Substitutions in a nanobody designed against YxiS

The target is YxiS from Bacillales, possibly a single domain of it: MEYESREDFIIKKYQQDEETMVRVFVQWCVNHKIDPLALYTAAYPSQAENQLLKTAMEETEAFEYDIGGDVLLEVLQSFGNDDLAFEVANAMEKLPREE

The starting nanobody, numbered sequentially along its chain: QVQLVESGGGLVQAGGSLRLSCAASGFTSDITLVAWYRQAPGKEREWVAAILVLTGSTKYADSVKGRFTISRDNAKNTVYLQMNSLKPEDTAVYYCYVQQSRQYWGQGTQVTVSA

Predicted structure:
Amino acid sequence: MEYESREDFIIKKYQQDEETMVRVFVQWCVNHKIDPLALYTAAYPSQAENQLLKTAMEETEAFEYDIGGDVLLEVLQSFGNDDLAFEVANAMEKLPREE
Amino acid sequence: QVQLVESGGGLVQAGGSLRLSCAASGFTSDITLVAWYRQAPGKEREWVAAILVLTGSTKYADSVKGRFTISRDNAKNTVYLQMNSLKPEDTAVYYCYVQQSRQYWGQGTQVTVSA
């Protein structure tokens, strides 16, 4: 019995949970062969190591299912991670263009 | 049909000011980020400034910090780049860029800064 799409459920979960948000970010990076630590460090150069980030990087493998860049940007903004959102957006611009 | 239309470019003396506009239309879903890029002859396109649509936060390339200001008029779906204290090295074609589900580019507007 399906009441809502898997994508809708995942989006709602990500908006409510910092750990899930970090995992969405890391998953997007891994799917595009981008180093999540490089983006995180560029966004937050004076912060100590983030254990949620380290754990997500250790546990994450590439998925066939795409996480949309627009979804990631909305999630990051919703949690006030604007500096990381700018780094993600810059990285998105450098990806191969879709046609 | 999605359109990005830049305007406000032109010829200006060093130290002068220009205001660029980017009017966005035809989008059926929410825009997440708007940015300005520029490309000088013989150089790669480079990022200049960006604004996050949901939060309103802005960010600038180091080469333009303190001189350029990006802003957005939500009611008109228009983004501006105010360029002050212009230098000859700011000479370039300036492009409006929109991030949504896809990436959209305007056609560009020429800015020429004479010594």

All structures and effects on binding here are a model's predictions, plausible perhaps, but never measured.

1. Q: What follows from p.Ala50Phe, p.Leu52Ser, p.Ser101Lys and p.Arg102Lys? In the binder's CDR2, Ala50 touches target Phe86, and Leu52 lies against Gln77, Asp82, Ala85 and Phe86. In CDR3, Ser101 grazes target Asp70, and Arg102 grazes Glu98 and Glu99.

A: Predicted binding is greatly reduced, and the model cannot place the binder reliably. Losing leucine's hydrophobic bulk or crowding Phe86 could be responsible, but the substitutions are not separated.

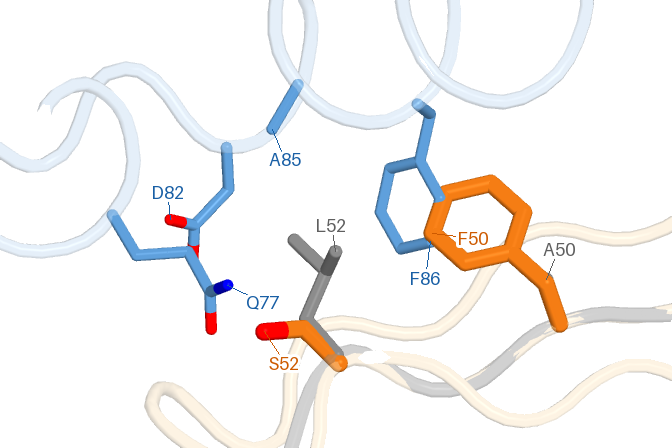
Substitutions p.Leu52Ser and p.Ala50Phe are overlaid on the earlier pose by target Gln77, Asp82, Ala85 and Phe86, with old side chains gray, new ones orange and target residues blue. These views use one predicted model apiece and draw its polar contacts as dashes; the text goes by what most predictions agree on, which may be fewer bonds.

2. Q: How does p.Thr55Ile fare? This CDR2 threonine touches target Gln77 and Asp82, hydrogen-bonding to Asp82 and making a backbone hydrogen bond with Gln77.

A: It falls far behind in the prediction, with no dependable pose. Isoleucine is larger and lacks a hydroxyl, so it probably makes a poor neighbor for the Asp82 carboxylate.

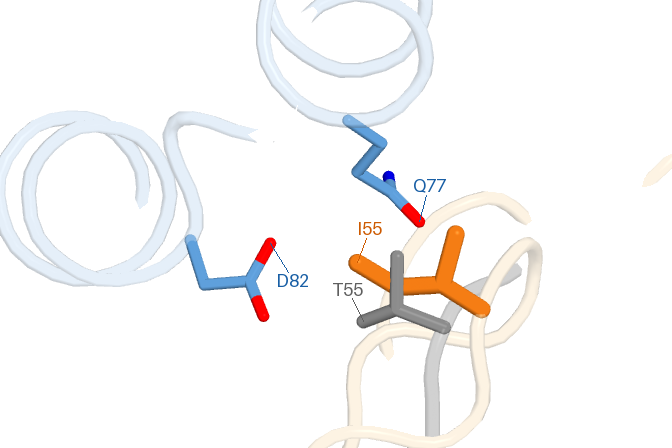
Substitution p.Thr55Ile is shown with target Gln77 and Asp82.

3. Q: What about p.Val53Thr with p.Gln100Ser? Val53 in CDR2 only brushes target Gln77, as Gln100 in CDR3 does Asp70.

A: The pair outperforms the starting design in silico and becomes the running best. Both contacts remain marginal, so they do not explain the gain.

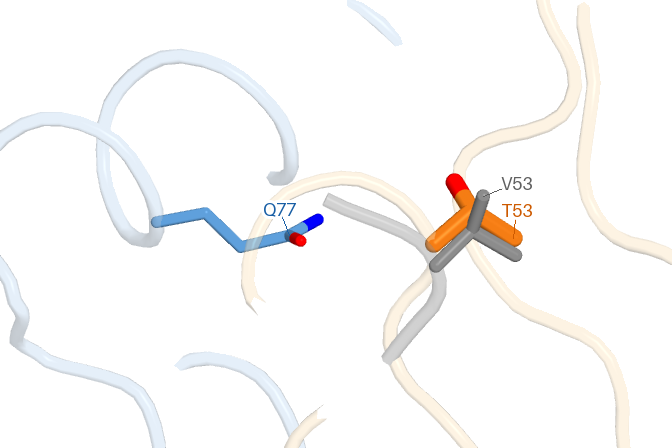
Substitution p.Val53Thr appears beside target Gln77.

4. Q: What happens with p.Thr32Ile, p.Val34Met, p.Ser100Arg and p.Gln103Glu? Thr32 in CDR1 touches target Asp70 and Leu73 and has a backbone hydrogen bond with Gln77. Val34 has no lasting contact, Ser100 skims Asp70, and Gln103 in CDR3 hydrogen-bonds to the backbone of target Met92.

A: The variant underperforms heavily in silico. Ile32 trades Asp70 for Glu74, Met34 gains no contact, and Arg100 stays peripheral. Glu103 loses the hydrogen bond and brings negative charge near target Glu93, a plausible but unisolated cause.

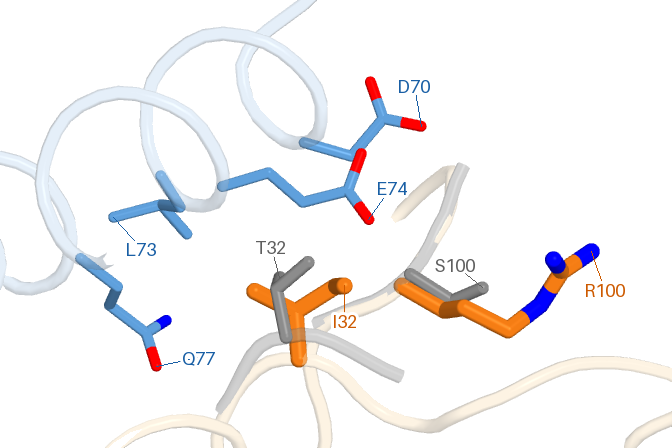
Substitutions p.Thr32Ile and p.Ser100Arg are drawn with target Asp70, Leu73, Glu74 and Gln77.

5. Q: Where do p.Thr32Val, p.Leu52Ala, p.Tyr97Asn and p.Ser101Asn lead? Thr32 meets target Asp70, Leu73 and Gln77, while Leu52 spans Gln77, Asp82, Ala85 and Phe86. In CDR3, Tyr97 rests against target Glu93 and Ser101 grazes Asp70.

A: Predicted binding drops sharply, and no convincing complex emerges. Shrinking both Leu52 and Tyr97 may remove too much contact surface.

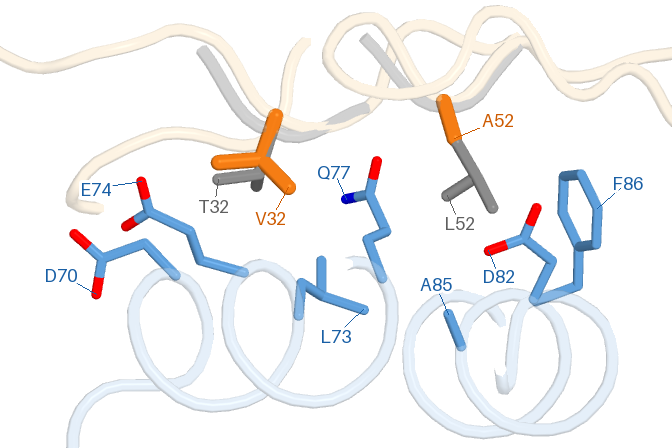
Substitutions p.Thr32Val and p.Leu52Ala are overlaid on the earlier pose, near target Asp70, Leu73, Gln77 and Phe86.

6. Q: What does p.Thr32Arg do alone? The threonine contacts target Asp70, Leu73 and Gln77, and nearby binder Asp30 sits close to the similarly charged target Glu74.

A: Predicted binding is improved, making this the running best. Arg32 keeps the threonine's contacts and adds a salt bridge to Glu74, while the Asp30–Glu74 approach disappears. A long, positive side chain appears to suit this acidic stretch of helix.

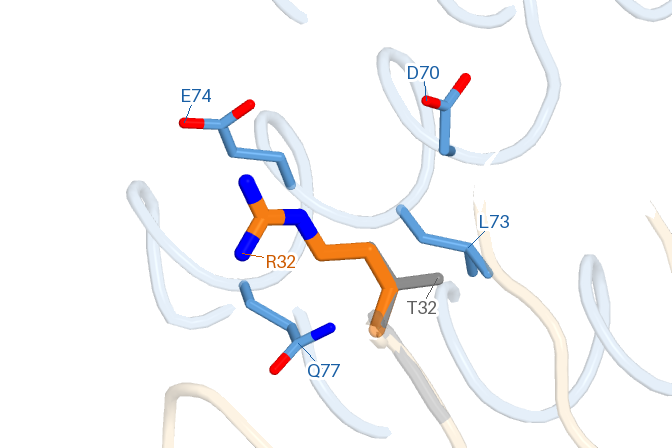
Substitution p.Thr32Arg is shown with target Asp70, Leu73, Glu74 and Gln77.

7. Q: How do p.Leu52Ile, p.Thr55Val, p.Ser57Gly and p.Ser101Gly combine? Leu52 fits against target Gln77, Asp82, Ala85 and Phe86. Thr55 and its CDR2 neighbor Ser57 both hydrogen-bond to Asp82 and touch Gln77 and Phe86, respectively. Ser101 lightly touches Asp70.

A: They come out far behind in the prediction, without a trustworthy pose. Both hydroxyls facing Asp82 are gone, and isoleucine branches closer to the backbone than leucine. Either could unsettle the loop's fit.

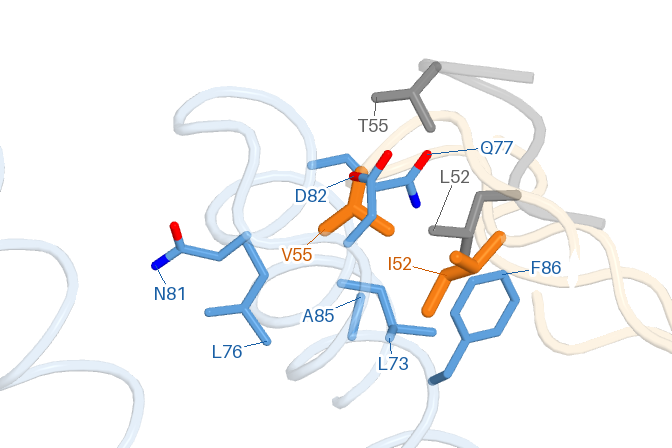
Substitutions p.Leu52Ile and p.Thr55Val are overlaid on the earlier pose, by target Gln77, Asp82, Ala85 and Phe86.

8. Q: What comes of p.Arg32Lys with p.Leu52Asn? Arg32 forms the salt bridge to target Glu74, and Leu52 covers the patch that includes Ala85 and Phe86.

A: Predicted binding is much reduced, and the binder's placement becomes uncertain. Lysine preserves the charge, so suspicion falls on the polar asparagine facing a partly hydrophobic surface.

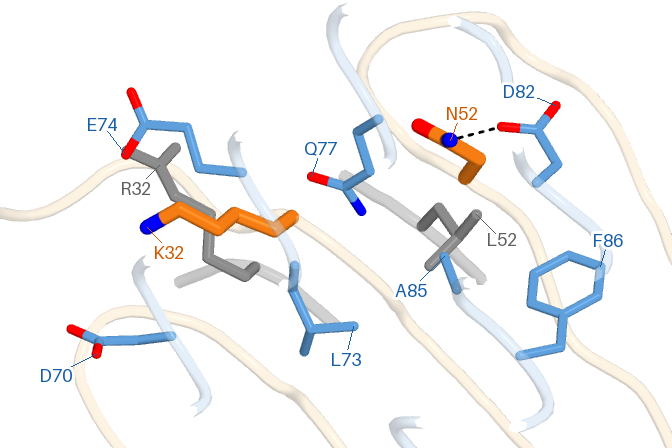
Substitutions p.Arg32Lys and p.Leu52Asn appear with target Glu74, Gln77, Ala85 and Phe86.

9. Q: And p.Leu52Thr by itself, replacing the leucine that touches target Gln77, Asp82, Ala85 and Phe86?

A: It underperforms the running best by a wide margin in silico. Thr52 reaches only Gln77 and Phe86. Binder Leu33 now touches Phe86, but Thr55 loses its backbone hydrogen bond with Gln77. This isolates position 52 and suggests that leucine's reach and greasy shape help seat CDR2.

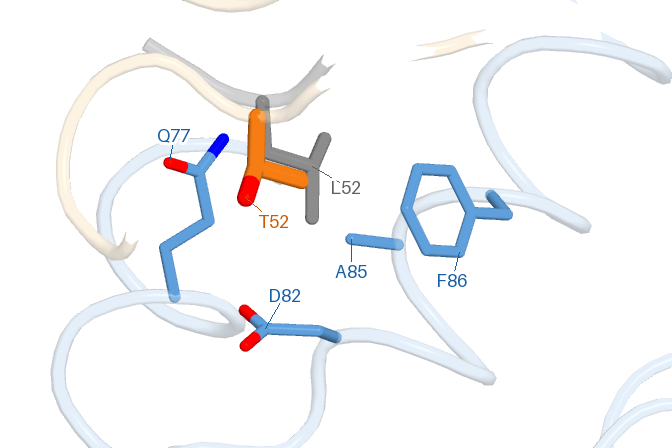
Substitution p.Leu52Thr is drawn with target Gln77, Asp82, Ala85 and Phe86.

10. Q: What is the effect of p.Arg32Lys with p.Val34Met? Arg32 touches target Asp70, Leu73, Glu74 and Gln77, whereas Val34 in CDR1 has no stable partner on the target.

A: Predicted binding is essentially unchanged, and the running best stays. Lys32 reproduces arginine's contacts, salt bridge included, and Met34 makes none. Either positive residue seems to serve, which points further toward Asn52 as the problem in step 8.

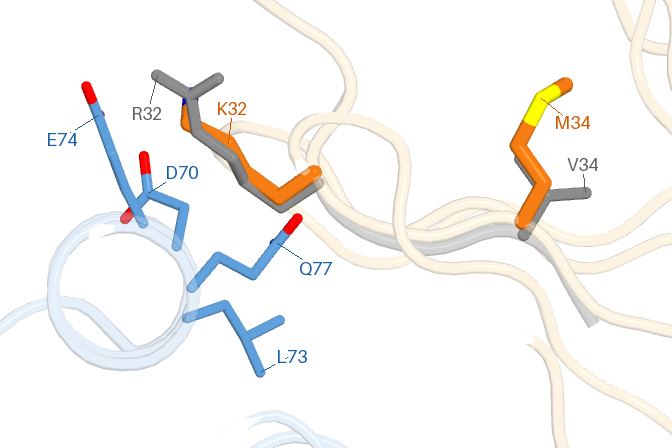
Substitutions p.Arg32Lys and p.Val34Met are shown with target Asp70, Leu73, Glu74 and Gln77.

11. Q: How do p.Leu54Tyr and p.Thr55Val perform? Both CDR2 residues touch target Gln77 and make backbone hydrogen bonds with it, and Thr55 also bonds to Asp82.

A: The pair comes out behind in the prediction. The Gln77 contacts survive, but Val55 loses Asp82 altogether. Valine is nearly threonine's shape, so the missing hydroxyl is a likely cause, consistent with step 2, although Tyr54 may contribute.

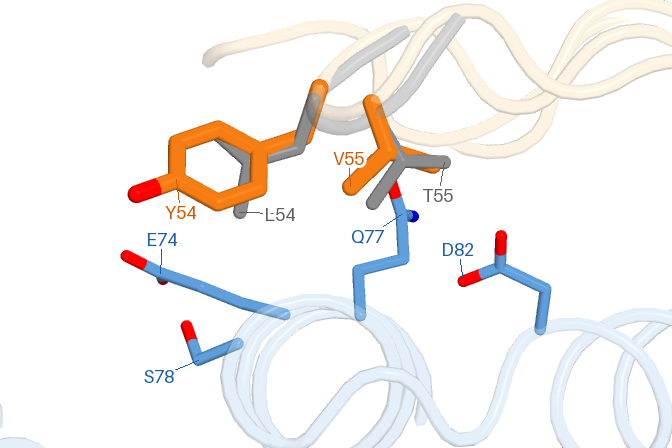
Substitutions p.Thr55Val and p.Leu54Tyr appear with target Glu74, Gln77, Ser78 and Asp82.

12. Q: What results from p.Ile31Trp and p.Arg32Ile in CDR1? Ile31 has no persistent target contact, while Arg32 pairs with target Glu74 and touches Asp70, Leu73 and Gln77.

A: Predicted binding is reduced. Trp31 finds no partner, and Ile32 keeps the same neighbors without the salt bridge. Binder Leu33, Tyr97 and Gln99 also lose contact with target Ala89, Glu93 and Met92, respectively. The lost charge probably matters, though tryptophan may disturb the loop too.

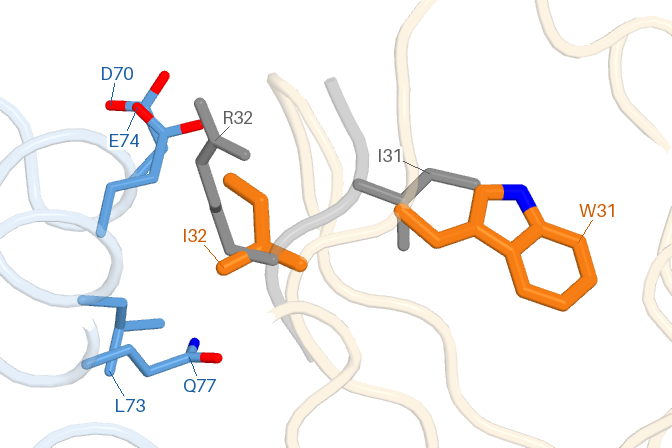
Substitutions p.Arg32Ile and p.Ile31Trp are drawn with target Asp70, Leu73, Glu74 and Gln77.

13. Q: What does p.Ser100Val bring, at a CDR3 position that merely skims target Asp70?

A: In silico it underperforms substantially. Val100 is just as peripheral, so the contacts offer no explanation. An effect on the loop's shape is one possibility.

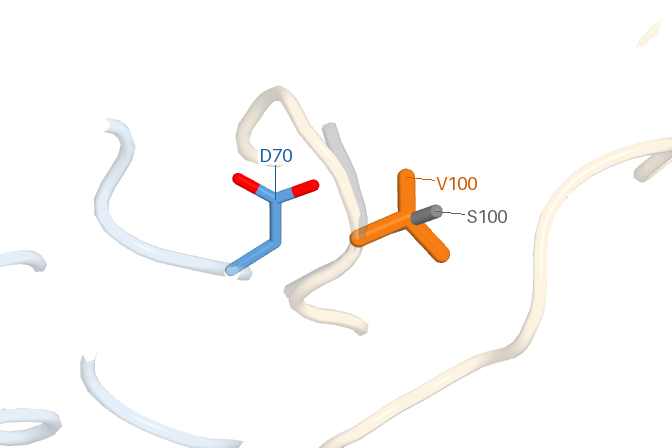
Substitution p.Ser100Val is shown beside target Asp70.

14. Q: What happens with p.Ser57Gly alone? The serine hydrogen-bonds to target Asp82 and lies against Phe86.

A: The variant comes out about level in the prediction and is not carried forward. Gly57 hardly reaches either residue, while binder Leu33 picks up Phe86 and Leu54 picks up Glu74. The serine's hydrogen bond seems dispensable, perhaps because these contacts compensate.

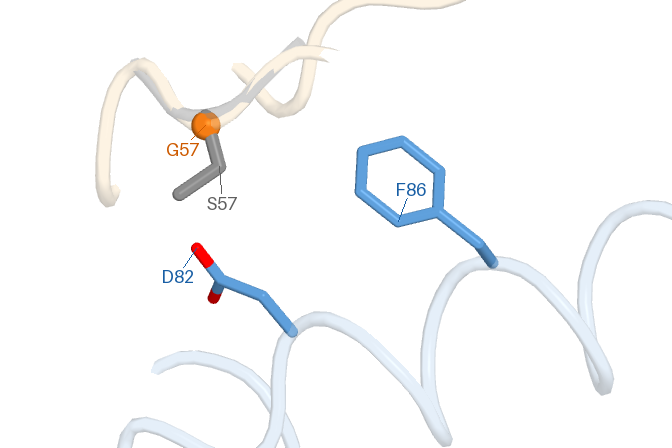
Substitution p.Ser57Gly appears with target Asp82 and Phe86.

15. Q: What about p.Leu33Tyr, p.Ser57Arg, p.Gln99Gly and p.Ser101Arg? Leu33 in CDR1 touches target Ala89, and Ser57 meets Asp82 and Phe86. In CDR3, Gln99 lies against Leu73 and Met92, and Ser101 grazes Asp70.

A: This set comes out ahead in the prediction and becomes the running best. Tyr33 reaches Phe86 as well as Ala89. Arg57 gives up the Asp82 hydrogen bond for a salt bridge to Asp83, and Arg101 forms salt bridges to Asp66 and Asp70. Binder Arg102 now pairs with Glu98, and Ser29 hydrogen-bonds to Asp70.

There are costs: Gly99 has little contact, Arg32 leaves Asp70 and Leu73, Thr55 loses its backbone bond with Gln77, and binder Arg45 approaches the positive target Arg97. Better charge matching probably outweighs these, but no single substitution can be credited.

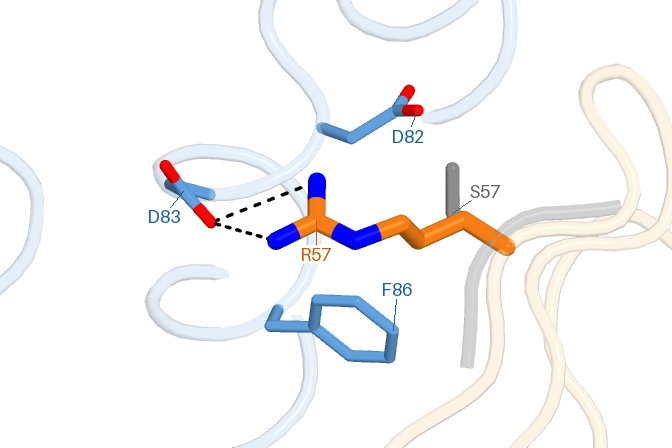
Substitution p.Ser57Arg is drawn with target Asp82, Asp83 and Phe86.

16. Q: How do p.Leu54Phe and p.Arg57Asp fare? Leu54 touches target Gln77 and Ser78, while Arg57 lies along Asp82 and Phe86 and pairs with Asp83.

A: Predicted binding is strongly reduced, with no reliable pose. Since glycine is tolerated at 57 in an earlier design, repulsion from Asp82 and Asp83 seems likelier than simple loss of contact. The bulky Phe54 may share the blame.

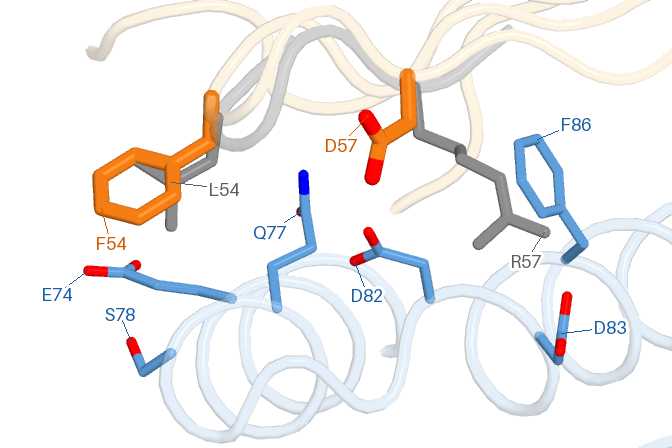
Substitutions p.Leu54Phe and p.Arg57Asp are shown with target Gln77, Ser78, Asp82, Asp83 and Phe86.

The overall best is the design from step 15, carrying p.Thr32Arg, p.Leu33Tyr, p.Val53Thr, p.Ser57Arg, p.Gln99Gly, p.Gln100Ser and p.Ser101Arg. It comes out far ahead of the start in the prediction, with a confidently modelled interface.

Its sequence is: QVQLVESGGGLVQAGGSLRLSCAASGFTSDIRYVAWYRQAPGKEREWVAAILTLTGRTKYADSVKGRFTISRDNAKNTVYLQMNSLKPEDTAVYYCYVGSRRQYWGQGTQVTVSA

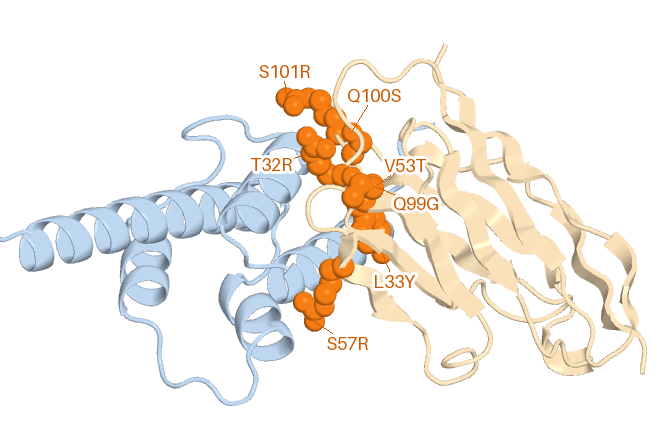
The whole final complex shows the target in pale blue, the binder in pale orange and the side chains that differ from the start as orange spheres.

Against this acidic target, the predictions favor a hydrophobic center ringed by positive charge. Binder Leu52 covers target Ala85 and Phe86, supported by Tyr33 and Ala50, while Thr55 offers a hydroxyl to Asp82. Arginine or lysine at binder position 32 pairs with Glu74, and arginines at 57, 101 and 102 meet Asp83, Asp66 and Asp70, and Glu98, respectively. Binder Tyr37, Tyr97 and Trp105 lie against target Glu93, with Gln103 bonding to the nearby backbone.

The predictions argue against shortening Leu52, putting a purely hydrophobic residue at 55, or placing valine at 100. Less certainly, since these substitutions come only in combinations, they also disfavor aromatic residues at 54 and acidic ones at 57 or 103.